# Substitutions in a minibinder against a cyclic nucleotide-binding domain protein

The target was a cyclic nucleotide-binding domain-containing protein from Hyphomicrobiales, possibly a single domain of it. Its site was largely helical, with adjoining loops, and mixed hydrophobic, polar and charged side chains.

Target sequence: MVVSAPDMRAFLLTTPFFGGLSDPSLDLLMSMLVECRFEAGATVVAEDEPGRSMFIVKSGRLAVSKRADAGSVIPISVLEPGDFFGEMTLIEMQNRSATVVAESPTVLYELTAQKLYACYKADIHAYVIVLQNINRELCRRLRRADDRFAGHQVGKDEAPADEWAVTPRPIRP

Starting binder sequence: GAAEEFEASMDEFMDFMQDNPDDLTEEEMEKFMAVNIEFADLFFANGGRITREEMEELAREMRAIMEAIRARQ

Predicted starting complex, target first:
Amino acid sequence: MVVSAPDMRAFLLTTPFFGGLSDPSLDLLMSMLVECRFEAGATVVAEDEPGRSMFIVKSGRLAVSKRADAGSVIPISVLEPGDFFGEMTLIEMQNRSATVVAESPTVLYELTAQKLYACYKADIHAYVIVLQNINRELCRRLRRADDRFAGHQVGKDEAPADEWAVTPRPIRP
Amino acid sequence: GAAEEFEASMDEFMDFMQDNPDDLTEEEMEKFMAVNIEFADLFFANGGRITREEMEELAREMRAIMEAIRARQ
Repeated sequence: MVVSAPDMRAFLLTTPFFGGLSDPSLDLLMSMLVECRFEAGATVVAEDEPGRSMFIVKSGRLAVSKRADAGSVIPISVLEPGDFFGEMTLIEMQNRSATVVAESPTVLYELTAQKLYACYKADIHAYVIVLQNINRELCRRLRRADDRFAGHQVGKDEAPADEWAVTPRPIRP
Repeated sequence: GAAEEFEASMDEFMDFMQDNPDDLTEEEMEKFMAVNIEFADLFFANGGRITREEMEELAREMRAIMEAIRARQ
């Protein structure tokens, strides 16, 4: 698959991970991404393995799963173009929390922890924007989990779903 | 609630940073990042959930950061 820099830029600007970045900050982060390709059936990350990269889905479809107590596999979610995953290993030194398998031919953009640290040193404002964009996505995931319980009741010991609302931020020039 | 307050404080910090890019100190940036890392840590430690008490603490931490910034302006 051939992707030009203008096509890559246009795609990234539609994703939540890159919302709010100035043009120079976006250029810096684009320079740090590595395109990775996976065939259908390939395991991209495996639960409990060490990993120091996050990924942004450019094309394809991926399944997220976890191992149950009895050793069976529990499907958790599906990832589609524009989604990102693996971000937690960039924030703290934990092993992968779930297994991610490509269900179709898949293209990802990879951002390593080393590259993200370089971003922090070179453009701390871009790093802060990226961190907040990650947290907005986590808040959105919390809301989706609560919506699966909405037919019964929002949990009383957790923050109400409306307290976890993430207001989309406009893209700034 | 506490989640709304946390998000509003995050948005206030981000708006301040974007409007005043040279005014934030490295220490203030690091404090903001630490609170946001704490949020993500709690999210994953709790299996994608954050308790009311945890969210209240995060909101207090963010409020303290913003109050300190306002006080020095």

The 73-residue binder faced the site mainly through its first two helices. Its variants formed a ranked series, in which each step applied substitutions to the best design so far, called the template, and was compared with it. All structures were modelled, and every effect on binding described here came from a calculation rather than a measurement.

## 1. Position 39

Binder Phe39, on the second helix, lay against target Asn135, Leu138, Cys139 and Leu142. Changing Phe39 to Glu was predicted to weaken binding. The variant could not be placed reliably, but a carboxylate probably suited this mostly nonpolar patch less well than an aromatic ring.

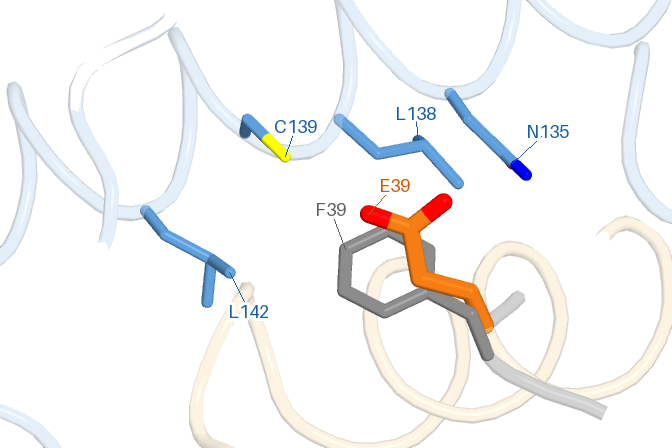
Phe39 to Glu, overlaid on the earlier pose, with the old side chain gray, the new one orange and target Asn135, Leu138, Cys139 and Leu142 blue. Dashes in these pictures mark polar contacts in a single prediction; only those that persist from model to model count as bonds in the text.

## 2. Positions 7 and 41

This step paired Glu7 to Phe with Asp41 to Tyr. Binder Glu7, on the first helix, had no consistent partner, while Asp41, on the second, sat near the like charge of target Glu92. The pair was predicted to diminish binding. No dependable pose emerged, leaving the cause unresolved.

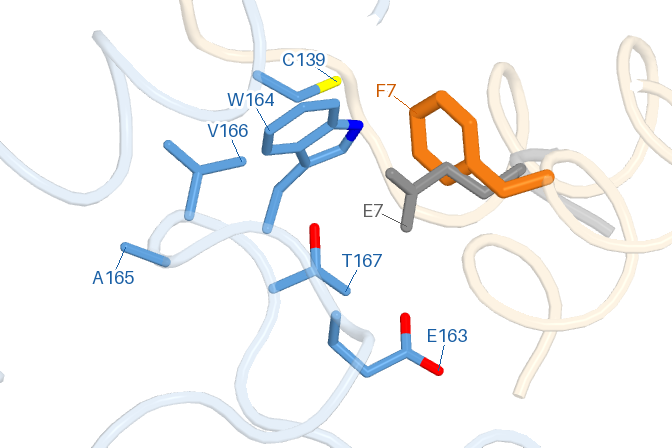
Glu7 to Phe, with target Cys139 and Glu163 through Thr167.

## 3. Position 41

The binder's acidic neighbour of target Glu92 was next changed alone, Asp41 to Arg. This was predicted to strengthen binding, and the variant became the template. The binder shifted, and Arg41 rested against Glu92. No salt bridge was seen, so relief of repulsion between two carboxylates was a plausible cause. Tyrosine had also removed that charge, but only alongside another substitution.

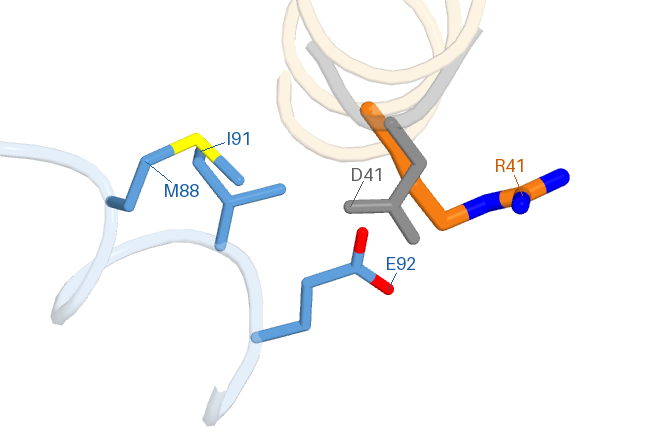
Asp41 to Arg, with target Met88, Ile91 and Glu92.

## 4. Positions 18 and 21

On the first helix, Gln18 to Arg replaced a residue without a lasting contact, and Pro21 to Ala replaced one that grazed target His125. Together they were predicted to boost binding, and both were kept.

Arg18 lay along target Val128 and Ile129 and hydrogen-bonded to Gln132, despite the nearby positive charge of target Arg136. Ala21 met target Ile124. The pose moved again: binder Ala3 reached target Leu142, binder Met10 traded Gln132 for Cys139, and binder Met14 traded Val128 and Ile129 for Leu131. Arginine's reach and alanine's preference for helices may both have helped.

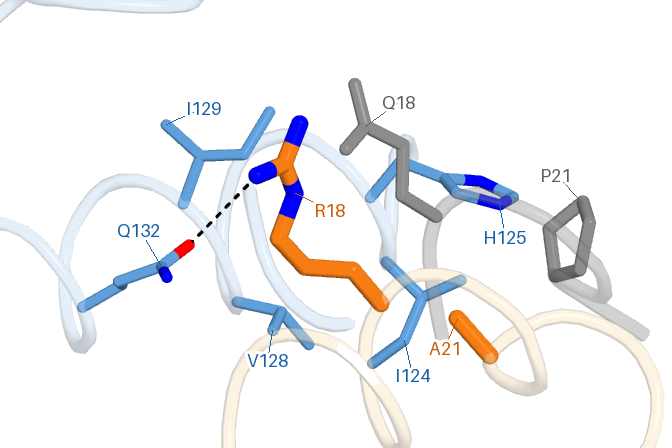
Gln18 to Arg and Pro21 to Ala, with the old binder overlaid on the new pose beside target Ile124, His125, Val128, Ile129 and Gln132.

## 5. Positions 7 and 10

Glu7 to Val was combined with Met10 to Phe. Binder Glu7 now touched target Cys139 and formed a salt bridge with Arg143, while binder Met10 contacted target Asn135 and Cys139. The combination was predicted to weaken binding sharply, and its placement was uncertain. Loss of the ion pair, or a rigid ring replacing flexible methionine, could have been responsible.

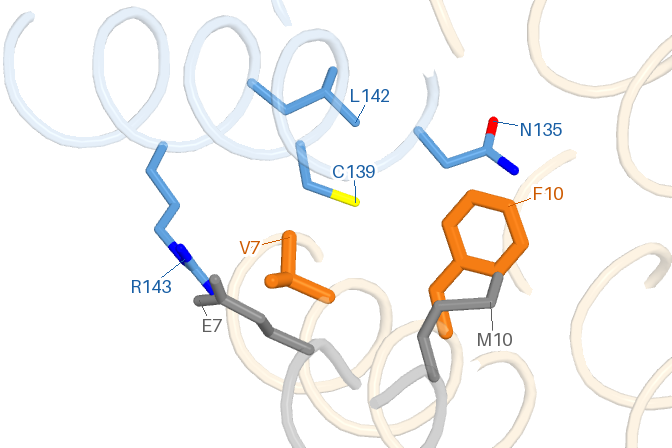
Glu7 to Val and Met10 to Phe, with target Asn135, Cys139, Leu142 and Arg143.

## 6. Position 41

Arg41 to Lys altered the side chain resting on target Glu92. Predicted binding stayed about the same, and arginine was retained. Lysine made the same contact, suggesting that either long, basic residue suited this acidic spot.

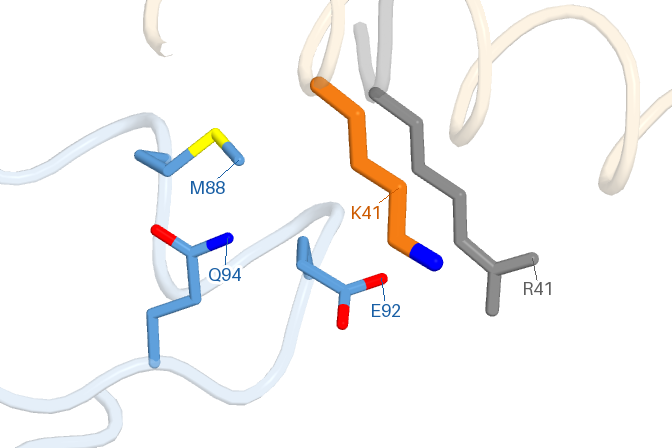
Arg41 to Lys, with target Met88, Glu92 and Gln94.

## 7. Position 36

Binder Asn36, on the second helix, hydrogen-bonded to target Asn135. Asn36 to Thr was predicted to leave binding essentially unchanged and was not adopted. Threonine preserved the bond in a shifted pose. Binder Met14 and Met29 gained contacts with target Asn135 and Val128, respectively, perhaps offsetting those that binder Asp11 and Ala21 lost with target Arg136 and Ile124.

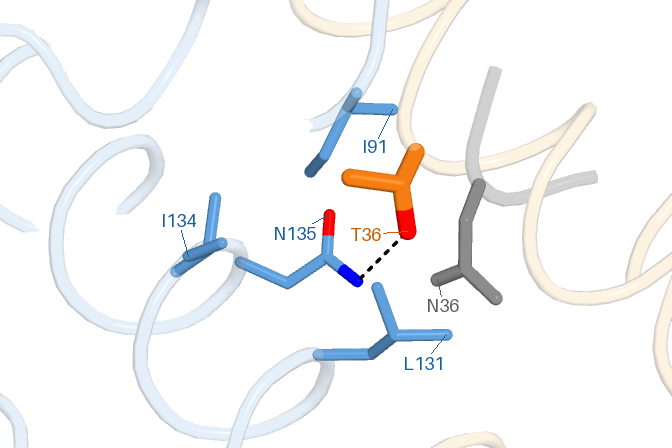
Asn36 to Thr, with target Ile91, Leu131, Ile134 and Asn135.

## 8. Position 36

Asn36 to Ile removed the amide that bonded to target Asn135. Little difference in binding was predicted, so the template stood. Isoleucine leaned on target Ile91 instead, and binder Met10 lost touch with Asn135. The hydrogen bond appeared replaceable by a hydrophobic contact.

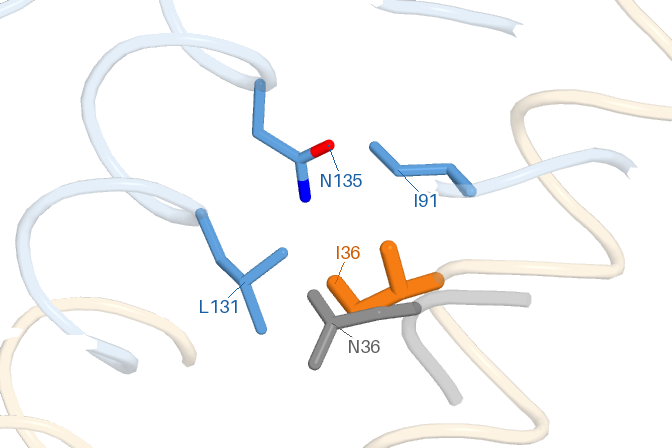
Asn36 to Ile, with target Ile91, Leu131 and Asn135.

## 9. Positions 6, 44 and 45

Phe6 to Asn, Phe44 to Ser and Ala45 to Arg came together. Binder Phe6 had covered target Cys139 and Leu142, and Phe44 target Met88 and Leu138, whereas Ala45 had no regular partner. The set was predicted to diminish binding. Ser44 hydrogen-bonded to target Gln94, but neither Asn6 nor Arg45 held a contact. The lost nonpolar packing probably outweighed the new bond.

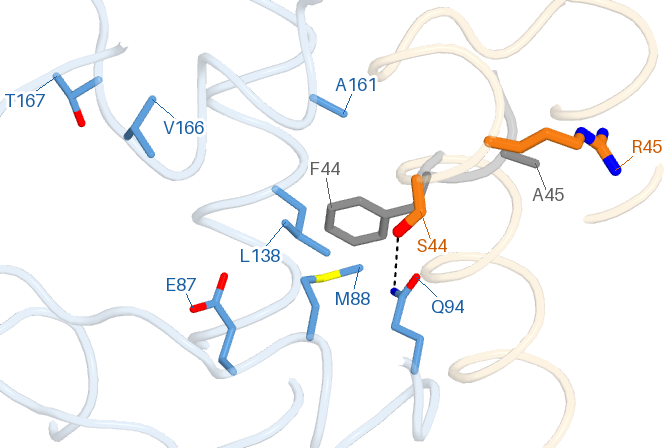
Phe44 to Ser and Ala45 to Arg, with target residues including Met88, Gln94 and Leu138.

## 10. Position 11

Binder Asp11, on the first helix, formed a salt bridge with target Arg136. Asp11 to Trp was predicted to weaken binding. The indole lay against the same arginine, apparently a poor exchange for a complementary charge.

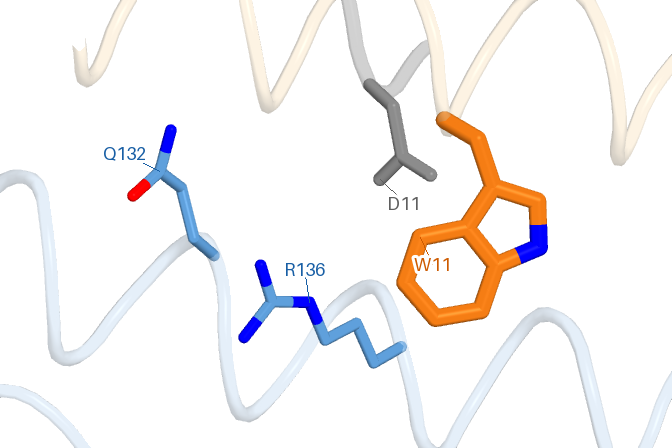
Asp11 to Trp, with target Gln132 and Arg136.

## 11. Positions 3, 33 and 39

This step made Ala3 to Ile, Met33 to Leu and Phe39 to His. Binder Ala3 had contacted target Leu142 and Arg143, Met33 had brushed target Tyr127, and Phe39 had covered target Asn135, Leu138 and Cys139. A large drop in binding was predicted.

Ile3 met target Leu142 and Asp146, Leu33 settled against target Tyr127, and binder Asp15 gained a salt bridge with target Arg136. His39 hydrogen-bonded to Asn135 and kept Leu138 but lost Cys139. A penalty for polarity at position 39 would agree with step 1, although it was not isolated here.

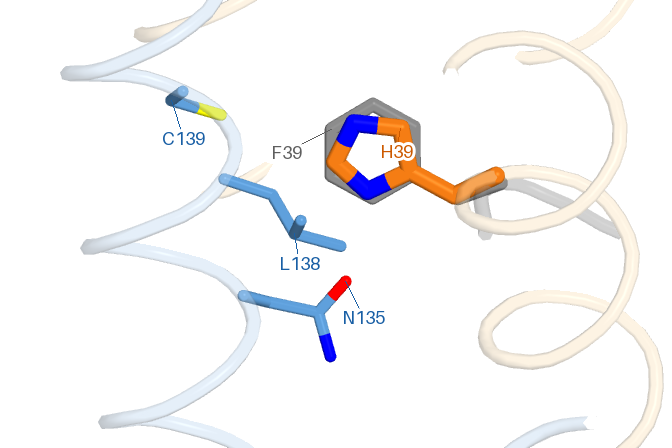
Phe39 to His, with target Asn135, Leu138 and Cys139.

## 12. Positions 2, 18 and 21

Ala2 to Gly accompanied Arg18 to His and Ala21 to Tyr. Binder Ala2 had no stable contact, Arg18 engaged target Val128, Ile129 and Gln132, and Ala21 touched target Ile124. These substitutions were predicted to diminish binding greatly, and no trustworthy pose resulted. Histidine may have lacked reach, or tyrosine may have been too bulky.

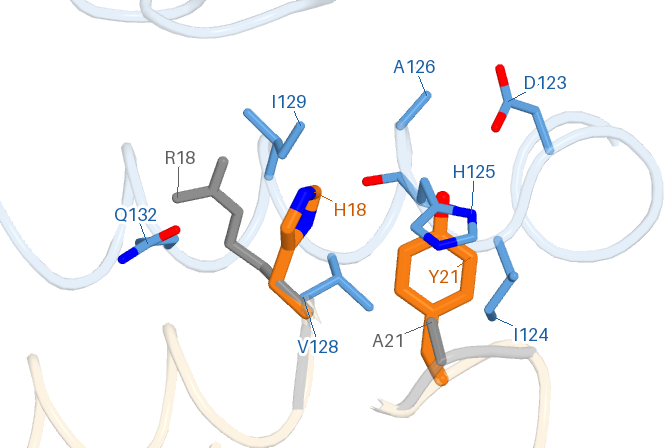
Arg18 to His and Ala21 to Tyr, overlaid on the earlier pose near target Ile124, His125, Val128, Ile129 and Gln132.

## 13. Position 44

Phe44 to Arg replaced the second-helix ring lying against target Met88 and Leu138. It was predicted to strengthen binding markedly and entered the template. Arg44 ran along target Gln94, hydrogen-bonded to the backbone of Asn95 and formed a salt bridge with Glu163. Binder Glu7 also gained packing against target Arg143. Position 44 bordered polar loops, where a long hydrogen-bond donor could probably do more than a phenyl ring.

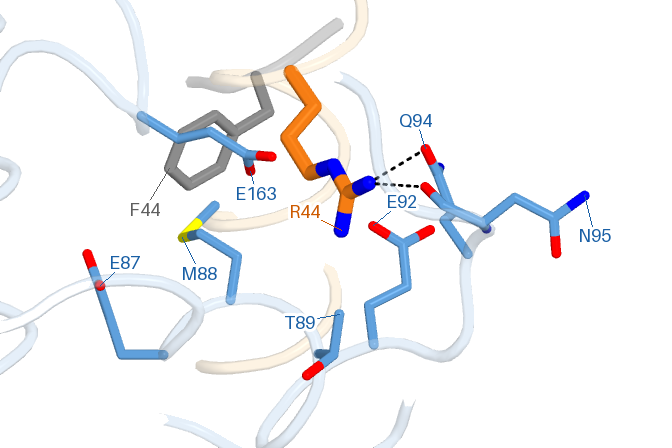
Phe44 to Arg, with target residues including Met88, Glu92, Gln94, Asn95 and Glu163.

## 14. Positions 2, 22 and 50

Ala2 to Gly, Asp22 to Asn and Ile50 to Leu were applied together. Binder Ala2 and Asp22 skimmed target Asp146 and Ile124, respectively, while Ile50, in a loop, contacted target Leu142. The trio was predicted to boost binding and was carried forward.

The new residues largely kept the old contacts, with Asn22 also grazing target His125. Binder Ala21 gained target Val128, and Phe43 gained target Glu163. Meanwhile, Arg44 lost its salt bridge, and binder Ala40 and Met55 parted from target Met88 and Leu142. These mixed changes did not clearly explain the gain.

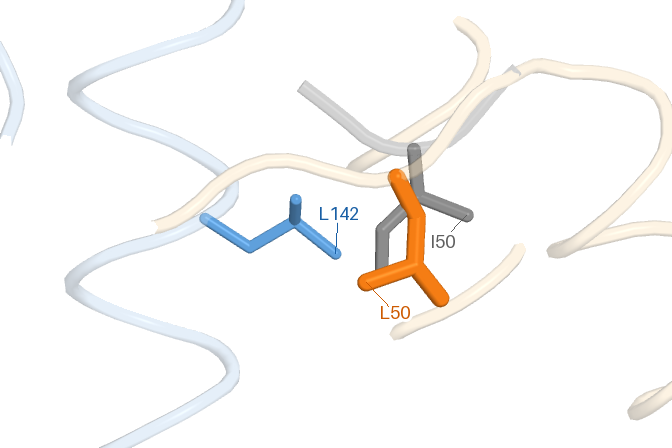
Ile50 to Leu, with target Leu142.

## 15. Positions 15 and 26

Asp15 to Asn changed a first-helix residue hydrogen-bonded to target Gln132, and Glu26 to Asp changed a second-helix residue without a persistent contact. Binding was predicted to hold roughly level, and neither was retained. Asn15 kept the bond, which seemingly needed no charge, and Asp26 remained unengaged. Binder Arg44 lost a hydrogen bond to target Gln94.

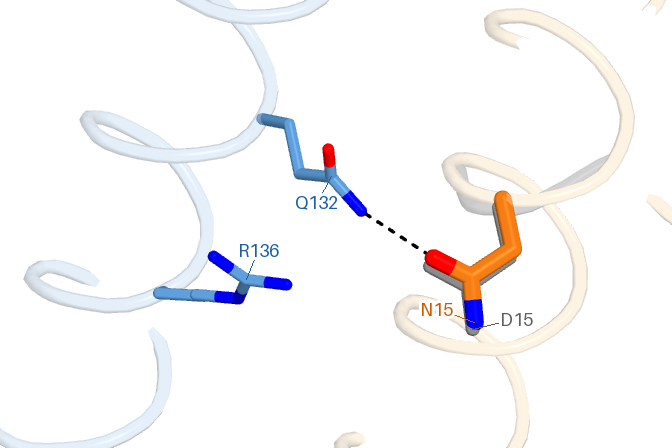
Asp15 to Asn, with target Gln132 and Arg136.

## 16. Positions 10, 41 and 44

Met10 to Trp, Arg41 to Gly and Arg44 to Ala spanned both helices. Binder Met10 had touched target Asn135 and Cys139, Arg41 target Glu92, and Arg44 target Met88, Gln94 and Asn95. Together they were predicted to weaken binding severely.

Trp10 kept methionine's partners, Gly41 bonded to Glu92 through its backbone, and Ala44 scarcely reached Met88 and Gln94. Binder Ala21 and Phe43 lost their contacts gained in step 14, although Asp11 paired with target Arg136. Removing both arginines near the acidic loop was a plausible cause, but tryptophan's bulk could have contributed.

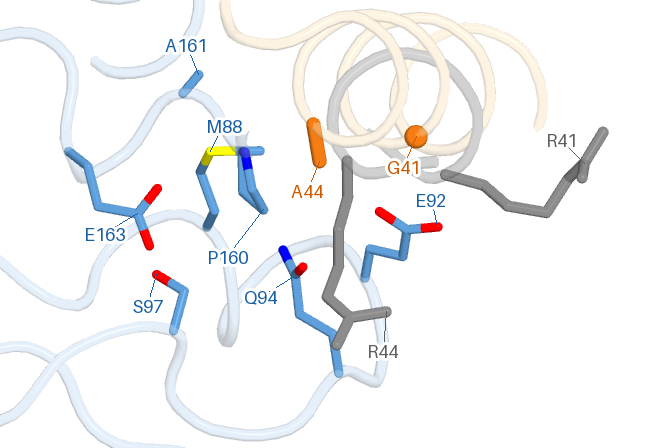
Arg44 to Ala and Arg41 to Gly, with target residues including Met88, Glu92, Gln94 and Glu163.

## 17. Position 33

Binder Met33 now lay against target Tyr127 and Leu131. Met33 to Asp had no appreciable predicted effect on binding, and methionine stayed. Asp33 hydrogen-bonded to Tyr127, and binder Arg49 bonded to the backbone of target Ala145, possibly compensating for the lost packing.

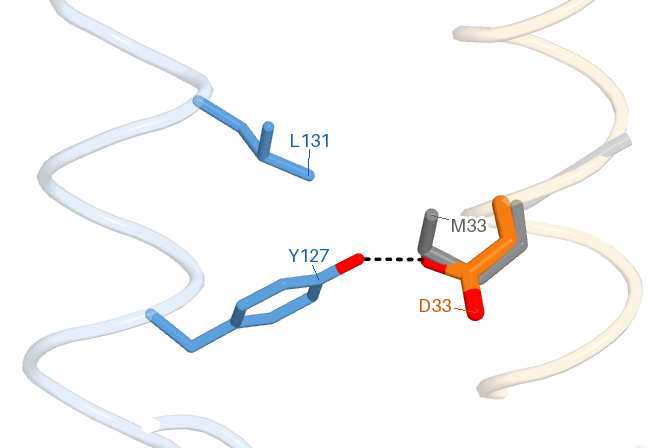
Met33 to Asp, with target Tyr127 and Leu131.

## 18. Positions 15 and 40

Asp15 to Asn was paired with Ala40 to Val. Binder Asp15 had bonded to target Gln132, and Ala40 had touched target Ile91. The pair was predicted to strengthen binding and was adopted.

Asn15 kept its bond, while Val40 contacted target Met88, Ile91 and Glu92. Binder Arg44 exchanged its hydrogen bond to target Gln94 for a salt bridge with Glu92. Given the neutral result of step 15, fuller packing by valine seemed the likelier contributor, though it was never tested alone.

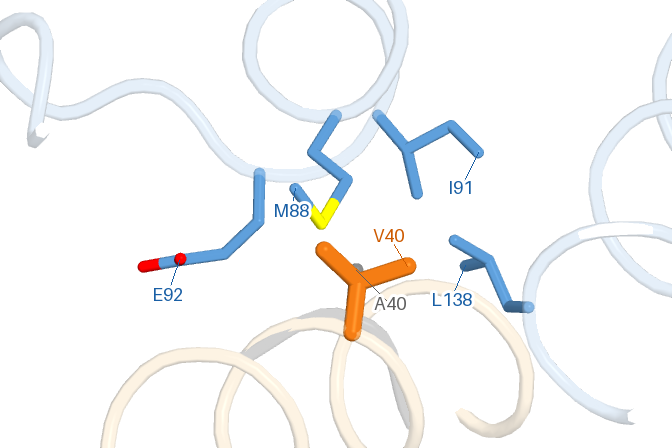
Ala40 to Val, with target Met88, Ile91, Glu92 and Leu138.

## The resulting design and what the predictions favored

The step 18 variant was the best overall, with a confidently modelled interface and far stronger predicted binding than the start. It carried Ala2 to Gly, Asp15 to Asn, Gln18 to Arg, Pro21 to Ala, Asp22 to Asn, Ala40 to Val, Asp41 to Arg, Phe44 to Arg and Ile50 to Leu.

Final binder sequence: GGAEEFEASMDEFMNFMRDNANDLTEEEMEKFMAVNIEFVRLFRANGGRLTREEMEELAREMRAIMEAIRARQ

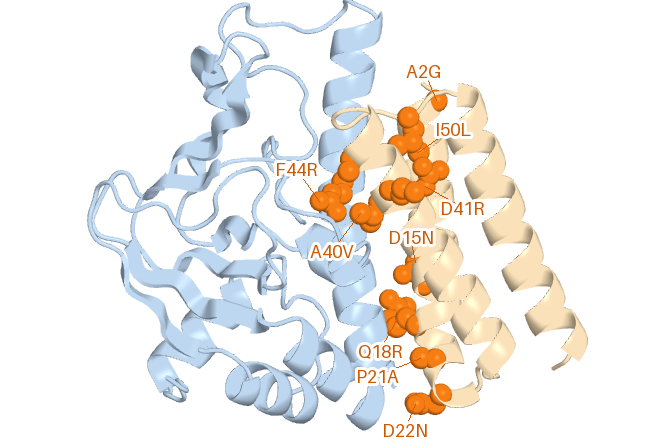
The final complex, with the target pale blue, the binder pale orange and side chains that differ from the start as orange spheres.

The predictions favored a hydrophobic centre with complementary polar edges. Binder Phe6, Met10, Phe39, Phe43 and Leu50 covered the target helix around Leu138, Cys139 and Leu142, while Val40 fitted beside target Met88 and Ile91. Near the target loop from Glu92 to Asn95, the clearest preferences were for Arg or Lys at binder position 41 and Arg at 44. On the first helix, long Arg18 and small Ala21 were favored as a pair, and Glu7 complemented target Arg143. Binder positions 33 and 36 tolerated both polar and nonpolar residues.

The predictions argued against an acid at binder position 39 or 41 and against tryptophan at 11. With less certainty, because the substitutions came in groups, they also disfavored hydrophobic residues at 7, aromatic ones at 10 or 21, histidine at 18 or 39, and short side chains at 6, 41 or 44.